Substitutions in a nanobody against a TRM10-type methyltransferase

The target is the SAM-dependent MTase TRM10-type domain-containing protein from Thermoprotei.

Target sequence: MNKKRGIKIIVENLEESISKWLYIEYKNLARLVGKENVLFTNIKGEYEYRCMKKITDNVFKESISSLTFKESRLIVLDPDACEPLKTTDFTGDTIVLIGGIMGDFPPKHRTRLEISSKIKNENFKEVIFRNLGSGQFPIDMAGLVALMVFNGTELEKIDIIYGLEIEVGKNNSIYLPYAYPLIEGKPAISEEEIEYLKKRIIEDEINLIINQG

Starting nanobody, numbered sequentially rather than by an antibody scheme: QVQLVESGGGPVEAGGSLRLSCAASGRTFGGFPMAWFRQAPGKEREFLSVLGPSGSPLSIADSVKGRFTMSRDPAKITVYLQMNGLKPEDTAVYYCAAVTGAGIIPHGDPSSYDDWGQGTQVTVSS

Structure prediction before any mutation:
Amino acid sequence: MNKKRGIKIIVENLEESISKWLYIEYKNLARLVGKENVLFTNIKGEYEYRCMKKITDNVFKESISSLTFKESRLIVLDPDACEPLKTTDFTGDTIVLIGGIMGDFPPKHRTRLEISSKIKNENFKEVIFRNLGSGQFPIDMAGLVALMVFNGTELEKIDIIYGLEIEVGKNNSIYLPYAYPLIEGKPAISEEEIEYLKKRIIEDEINLIINQG
Amino acid sequence: QVQLVESGGGPVEAGGSLRLSCAASGRTFGGFPMAWFRQAPGKEREFLSVLGPSGSPLSIADSVKGRFTMSRDPAKITVYLQMNGLKPEDTAVYYCAAVTGAGIIPHGDPSSYDDWGQGTQVTVSS
């Protein structure tokens, strides 16, 4: 079988610190696309840097603004872009840029403000902006969708759920207002993320009981 | 943030039925949990029912189980509360509410809901 070049994804970290929730999503992204195929940039804290190195060797303290890929097309995933990502966008050496923010809801346009100002067109062969349709994807899900399009699935053919609930008992749930691709009829959210979120809800309930005194 | 507008309230005789509607607007895409609450005079708001972002039932209060059914219009962001076998104690202002941010939702806690309608009065005569 011919070796096909894997997708290349850069995640520009935009949070001042990397929460456990964000770290789980970064880890899952690397698992989904291959840890050698993802680069994490703008990882400025020494603790965060060492933690991220456990996921992949491709961890940079420098921002995307300091990096040069003269032979590559850069696709910036931006919900405010006019055109959706298409399979034909992946021509030649192509890199997908994802902003590493825990999702704002409603959107605050932080990707456009915090990423677009950092992109120096002269550092790339070409820079284009693309949306992933009408939803706001978590970072790992944005990477998964980009991978599916890279592999030949048009965006409009991907089954996507918009808004996810996770039932926790009869009278409680967790609502995530984000978009998740469905794989074999199931949202592609990682089991580790679900377990983390359920653990948080149990801990919050215990703290409420203790603090009511 | 979404805008919620309730309709369909009014007077009804005991044993009768009403269907309340709540139209949501102001959000471009995606589903979100939507709930019905009610508030009788001199009482706190009471949870009735909540649908998940896809329109599936999540929970319903025991006090109305079997009499009230919540549903969603798949063509619009509109939810309904079908109320059957109405009793005088169902007299209240009925409110529609929505969860629009990420988080933990104790279904019966009004503080879990980010946006509220202005309410519609239901008056059940004996």

All structures and effects described here come from computation, and none has been measured in an experiment.

What does P106R, in CDR3, do to the starting nanobody? Predicted binding is improved. The binder's Pro106 only grazes target Asn171 and Asn172, whereas arginine forms a salt bridge with Glu205 on a target helix. A long, positively charged side chain suits this acidic partner, which probably explains the gain. Elsewhere, binder Phe29 picks up target Gly135, and binder His107 stops packing against target Ser173. This candidate becomes the incumbent, the design on which further substitutions are made.

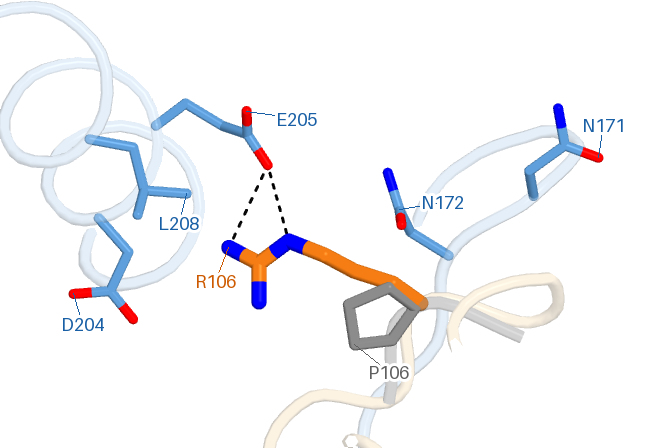
P106R near target Asn171, Asn172 and Glu205, with the old side chain in gray, the new one in orange and target residues in blue. The close-ups each come from a single predicted structure, whose polar contacts are dashed; only those that persist from model to model count as bonds in the text.

How does the incumbent respond to A102P, also in CDR3? Predicted binding is essentially unchanged. Alanine rests against target Pro177, and the proline ring extends that contact to target Phe105 and Tyr178. However, binder Phe29 loses its own contact with Phe105, so the gain and loss may cancel. Ala102 stays.

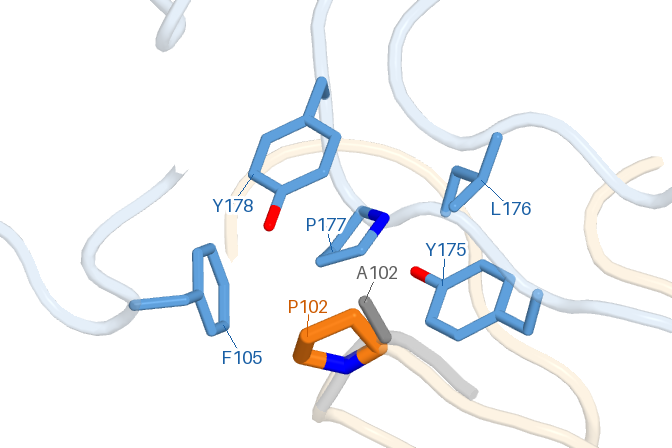
A102P with target Phe105, Pro177 and Tyr178.

Does F32L, in CDR1, make a difference? Computed binding stays about level, and the substitution is set aside. The binder's Phe32 lies against Tyr175 on a target strand, which the smaller leucine hardly reaches. Neighboring Gly31 also loses its backbone hydrogen bonds to target Tyr162 and Tyr175. The contacts do not explain why these losses cost so little.

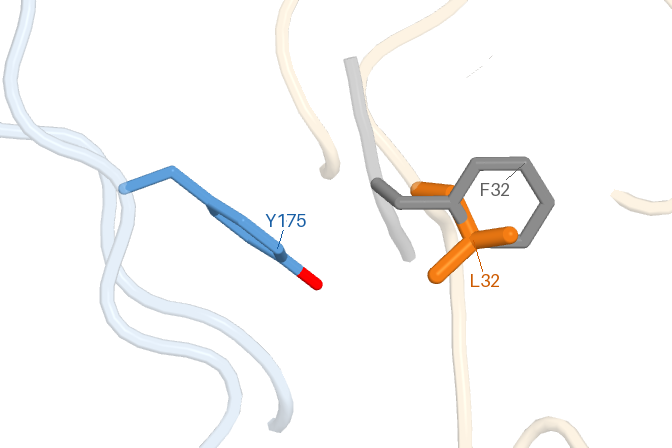
F32L beside target Tyr175.

What happens when G31A adds a methyl group to CDR1? The candidate is expected to bind about as well as the incumbent, which remains in place. Glycine and alanine make the same hydrogen bonds, to the backbone of target Tyr162 and to target Tyr175. These bonds use the binder's main chain, so the side chain plausibly matters little.

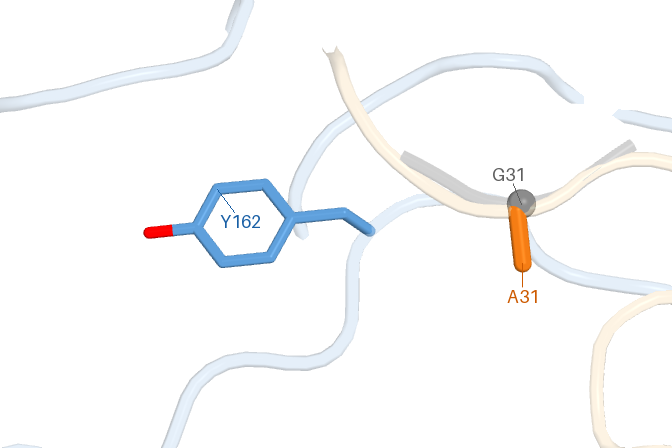
G31A beside target Tyr162.

And G30V, one position earlier in the loop? Predicted binding is about the same. Binder Gly30 only brushes target Tyr162, while valine makes nonpolar contact with target Phe105 and Pro177. Binder Ile105 also settles against target Ser173, but binder Phe29 gives up target Phe105 and Gly135. The loop may simply be trading one contact for another, and the valine is not kept.

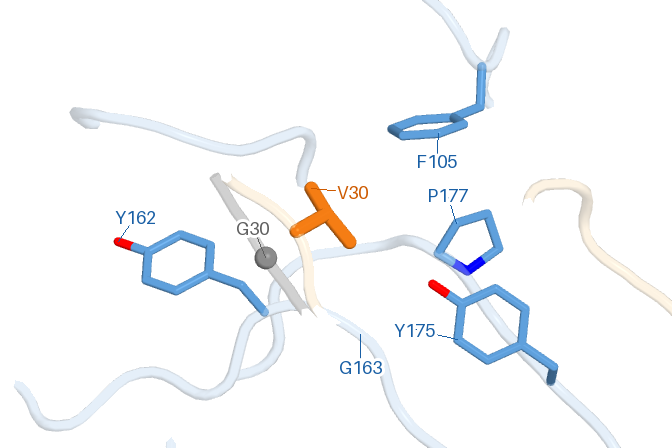
G30V with target Phe105, Tyr162 and Pro177.

What do G30I, G31A and F32L do together in CDR1? They leave computed binding about where it was. Unlike glycine, Ile30 lies firmly against target Phe105, Tyr162 and Pro177. Ala31 preserves the backbone hydrogen bonds, and this time Leu32 maintains the contact with target Tyr175. Binder Phe29 again loses target Phe105 and Gly135, which may offset the new packing. The incumbent still carries only P106R.

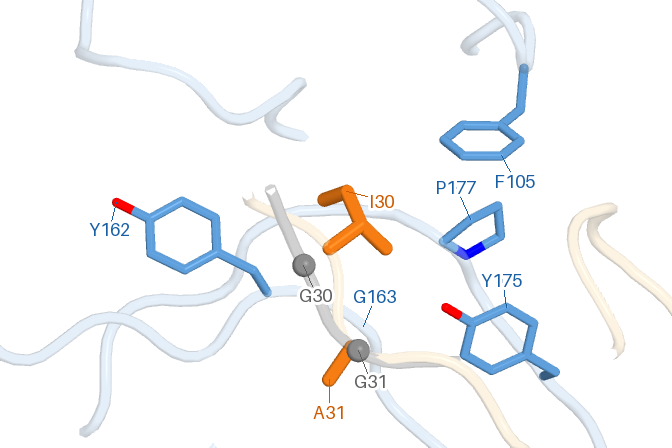
G31A and G30I with target Phe105, Tyr162, Tyr175 and Pro177.

How does a candidate fare with G30I and F32L in CDR1 and I105Y in CDR3? It is expected to be a stronger binder. The binder's Ile105 makes a backbone hydrogen bond with target Ser173 and leans on target Tyr175. Tyrosine keeps both interactions, adds packing against target Glu165 and Ser173, and hydrogen bonds to Glu165. Its ring can cover the strand surface while its hydroxyl offers a partner to the acidic side chain.

Meanwhile, Ile30 spreads across target Phe105, Tyr162, Gly163, Pro177 and Tyr178, Leu32 stays on Tyr175, and binder Phe29 has the same losses as before. Since the previous candidate also contains G30I and F32L, tyrosine is the likeliest source of the gain, although it is not tested alone. All three substitutions enter the incumbent.

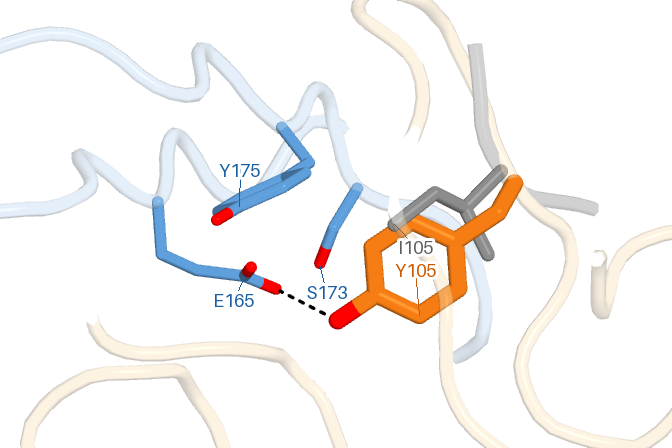
I105Y with target Glu165, Ser173 and Tyr175.

What follows from I30W, S54F and G103L, one in each CDR? Predicted binding is greatly reduced. Of the broad target patch under Ile30, tryptophan retains only Tyr162. Phe54 reaches target Ile161, where serine has no lasting contact. Leu103 keeps glycine's backbone hydrogen bond with target Tyr175 and adds target Trp21, Phe105 and Ile174. Yet binder Pro53 loses target Gly163, and binder Ala102 loses target Pro177 and Tyr178. The added bulk may unseat the loops, though no single substitution can be blamed. None is kept.

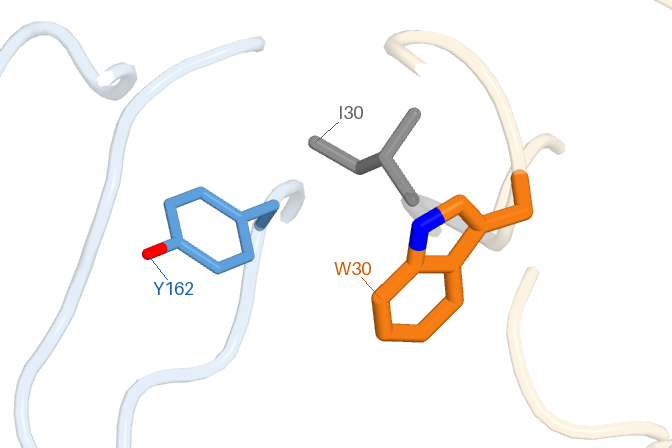
I30W near target Tyr162, with the old binder laid onto the new pose.

What is the effect of R27M and P33F in CDR1 with Y105E in CDR3? Computed binding goes down sharply, and the nanobody docks differently. Met27 makes a backbone hydrogen bond with target Phe105, which arginine only skims. Position 33 leaves target Tyr175 for Asp204, Glu205 and Leu208. Binder Glu105 loses all the tyrosine's interactions and merely grazes target Asn211. In the original arrangement, target Glu165 could repel this glutamate, but the other substitutions may also drive the shift. The incumbent stands.

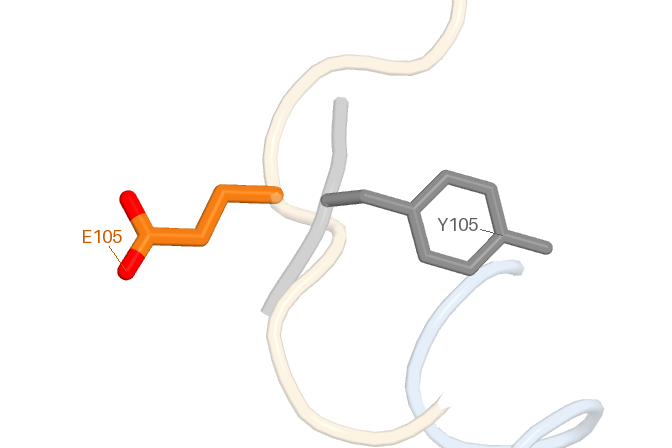
Y105E with the old binder laid onto the new pose and no target residue close enough to draw.

How about P53V in CDR2 with V99I and H107L in CDR3? By the model, this candidate is much less likely to bind, and it is dropped. Val53 stays on target Glu165 and Tyr175 and gains a backbone hydrogen bond to Glu165, but loses target Gly163. Ile99 touches Tyr175 as valine does. Leu107 holds on to target Asn171 but lacks histidine's contact with Asn172 and hydrogen bond to Ser173, a bond that a hydrocarbon side chain cannot make. Binder Ile30 and Tyr105 also lose packing with target Tyr178 and Glu165, respectively. Several of these losses may contribute.

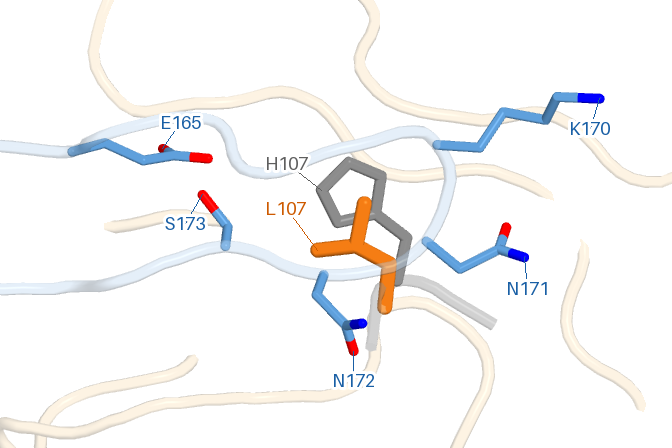
H107L with target Asn171, Asn172 and Ser173.

What comes of combining P33W in CDR1, G52N in CDR2 and Y105H in CDR3? The combination is predicted to weaken binding severely. In the incumbent, Pro33 sits on target Tyr175, Gly52 lies just within reach of target Glu165, and Tyr105 spans Glu165, Ser173 and Tyr175. The candidate cannot be placed reliably on the target, so there are no new contacts to interpret. Crowding at these strands is one possibility. The incumbent is retained.

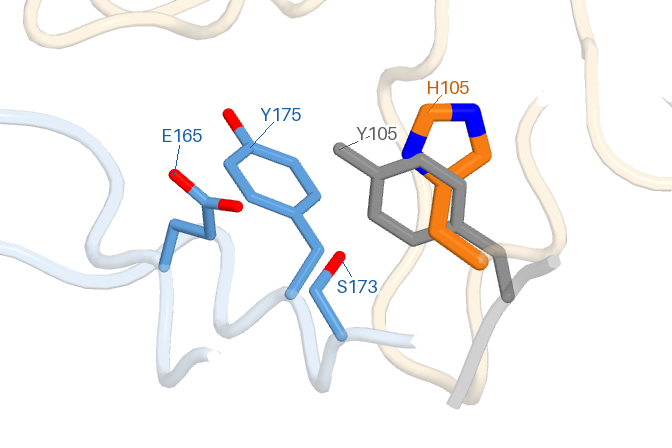
Y105H with target Glu165, Ser173 and Tyr175.

What comes of G31D in CDR1 with A102P and I104F in CDR3? Computed binding goes up. Asp31 keeps glycine's backbone hydrogen bonds to target Tyr162 and Tyr175. Pro102 remains on target Pro177 and exchanges target Tyr178 for Phe105. Phe104 retains isoleucine's contact with Ile201 on a target helix and also reaches target Asn172, while binder His107 gains a hydrogen bond to the backbone of target Asn171.

The aromatic ring may fill the space between helix and strand more fully. A102P alone was neutral in an earlier design, but the credit here cannot be divided. This candidate becomes the incumbent.

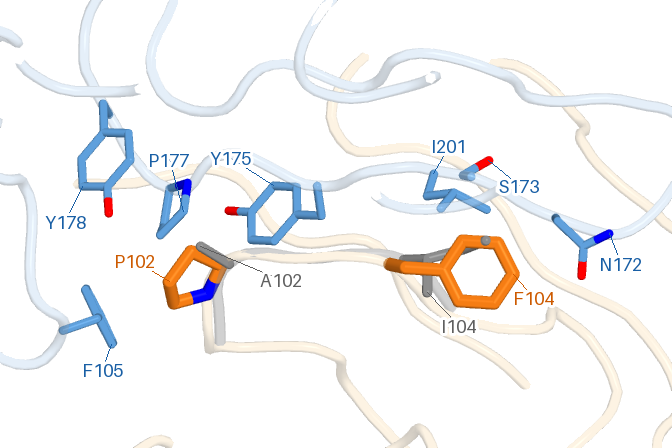
I104F and A102P with target Phe105, Asn172, Pro177 and Ile201.

Where do P33Q in CDR1 and T100V and G101I in CDR3 lead? The candidate is expected to be a far weaker binder and is discarded. It replaces the proline that rests on target Tyr175, along with two residues that lightly touch target Phe105, Tyr175 and Pro177. No trustworthy arrangement of the complex emerges, so contacts cannot explain the result. Proline restricts a backbone and glycine frees it, so replacing them could reshape both loops.

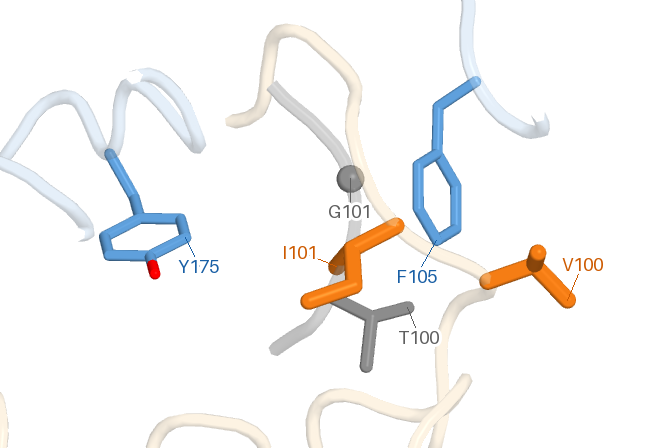
G101I and T100V with target Phe105 and Tyr175.

Does it matter if L32F restores the original CDR1 residue? Predicted binding is practically unchanged. Both side chains lie against target Tyr175, although binder His107 loses its recently gained hydrogen bond to target Asn171. Together with the earlier F32L result, this suggests that either hydrophobic residue serves here. Leu32 stays.

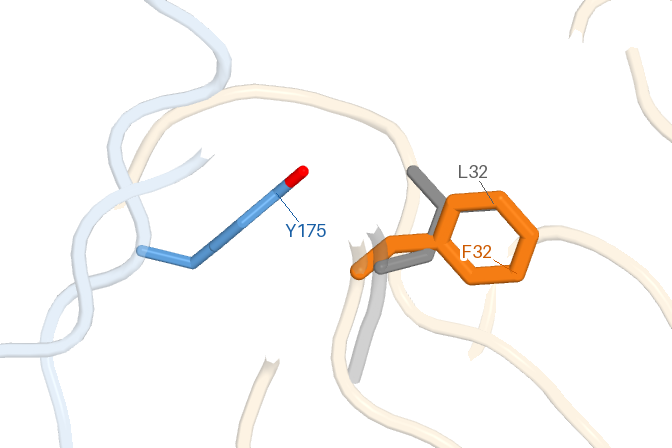
L32F beside target Tyr175.

What does P33W do on its own? Predicted binding is reduced by a large margin, so the incumbent keeps its CDR1 proline. Pro33 fits against target Tyr175, whereas the tryptophan variant has no dependable modelled position on the target. This substitution could therefore account for the earlier result with G52N and Y105H, without showing those two to be harmless. The site probably depends on proline's compact shape, its restraint of the backbone, or both.

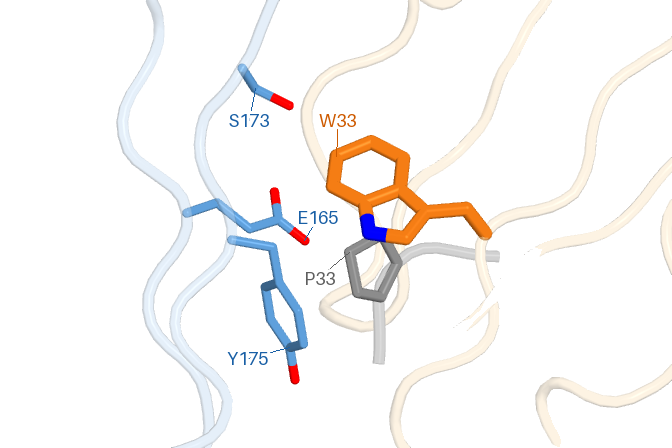
P33W with target Glu165, Ser173 and Tyr175.

How do P33V in CDR1, S59N in CDR2 and G103L in CDR3 compare with the incumbent? Computed binding falls steeply, and they are not adopted. Val33 loses proline's contact with target Tyr175 and finds no stable replacement. Position 59 exchanges a hydrogen bond to target Asn171 for one to the backbone of target Lys170. Leu103 keeps the backbone bond with Tyr175 and adds target Pro177, but binder Ile30 loses target Tyr162, Gly163 and Tyr178. Both candidates with G103L lose packing elsewhere, which hints at crowding, though removing Pro33 is an equally plausible cause.

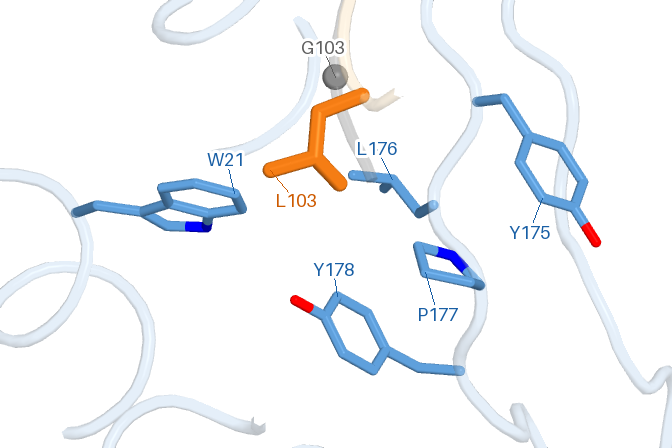
G103L with target Trp21, Tyr175 and Pro177.

What happens with L32Y and P33Q in CDR1 and P102F in CDR3? They are predicted to weaken binding greatly, and the incumbent stays. Tyr32 has only a glancing contact with target Tyr175, where leucine sits snugly. Gln33 retains Tyr175 and adds target Glu165. Phe102 keeps target Pro177 and trades target Phe105 for Trp21 and Leu176, while binder His107 loses its added hydrogen bond to target Asn171. These contacts do not readily explain so large a drop. Removing two prolines may loosen the loops.

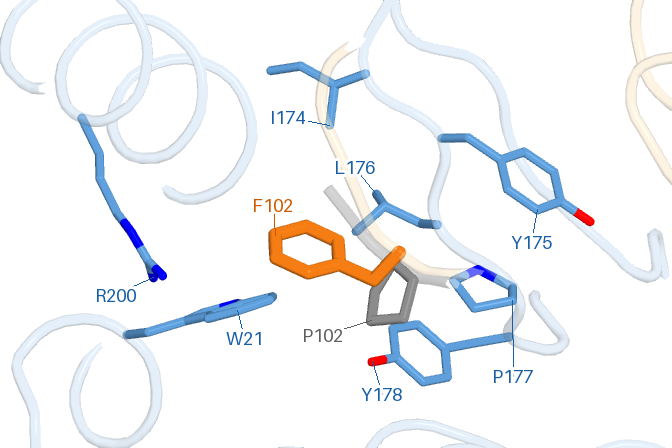
P102F with target Trp21, Leu176 and Pro177.

The best design overall is the incumbent carrying G30I, G31D, F32L, A102P, I104F, I105Y and P106R. Its predicted binding is greatly improved over the start.

Final sequence: QVQLVESGGGPVEAGGSLRLSCAASGRTFIDLPMAWFRQAPGKEREFLSVLGPSGSPLSIADSVKGRFTMSRDPAKITVYLQMNGLKPEDTAVYYCAAVTGPGFYRHGDPSSYDDWGQGTQVTVSS

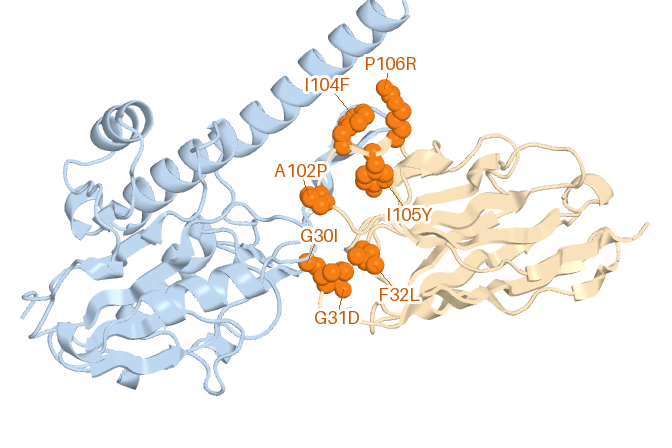
The whole final complex, with the target in pale blue, the binder in pale orange and side chains that differ from the start as orange spheres.

The predictions favor a binder that surrounds target Tyr175 and pairs its backbone with the target's. Binder positions 103, 105 and 107 make main-chain hydrogen bonds with target Tyr175, Ser173 and Asn171, and position 31 does so with target Tyr162, whether it is glycine, alanine or aspartate. Binder Pro33, Pro53, Val99 and either leucine or phenylalanine at 32 supply nonpolar packing around Tyr175.

The clearest predicted gain comes from a positive charge at binder position 106, where arginine meets target Glu205. Evidence from combined substitutions also favors tyrosine at 105, hydrogen bonded to target Glu165, and phenylalanine at 104, against target Ile201 and Asn172. Binder Ile30 and Pro102 cover the patch around target Pro177, though neither is shown to help by itself.

Above all, the predictions favor keeping binder Pro33: every candidate that replaces it fares far worse, although only tryptophan is tested alone. With less certainty, because these changes come in groups, they argue against tryptophan at 30, bulk at Gly103, glutamate or histidine at 105, and loss of the polar His107. Extra contacts offer little predicted benefit on this target when they displace the packing already in place.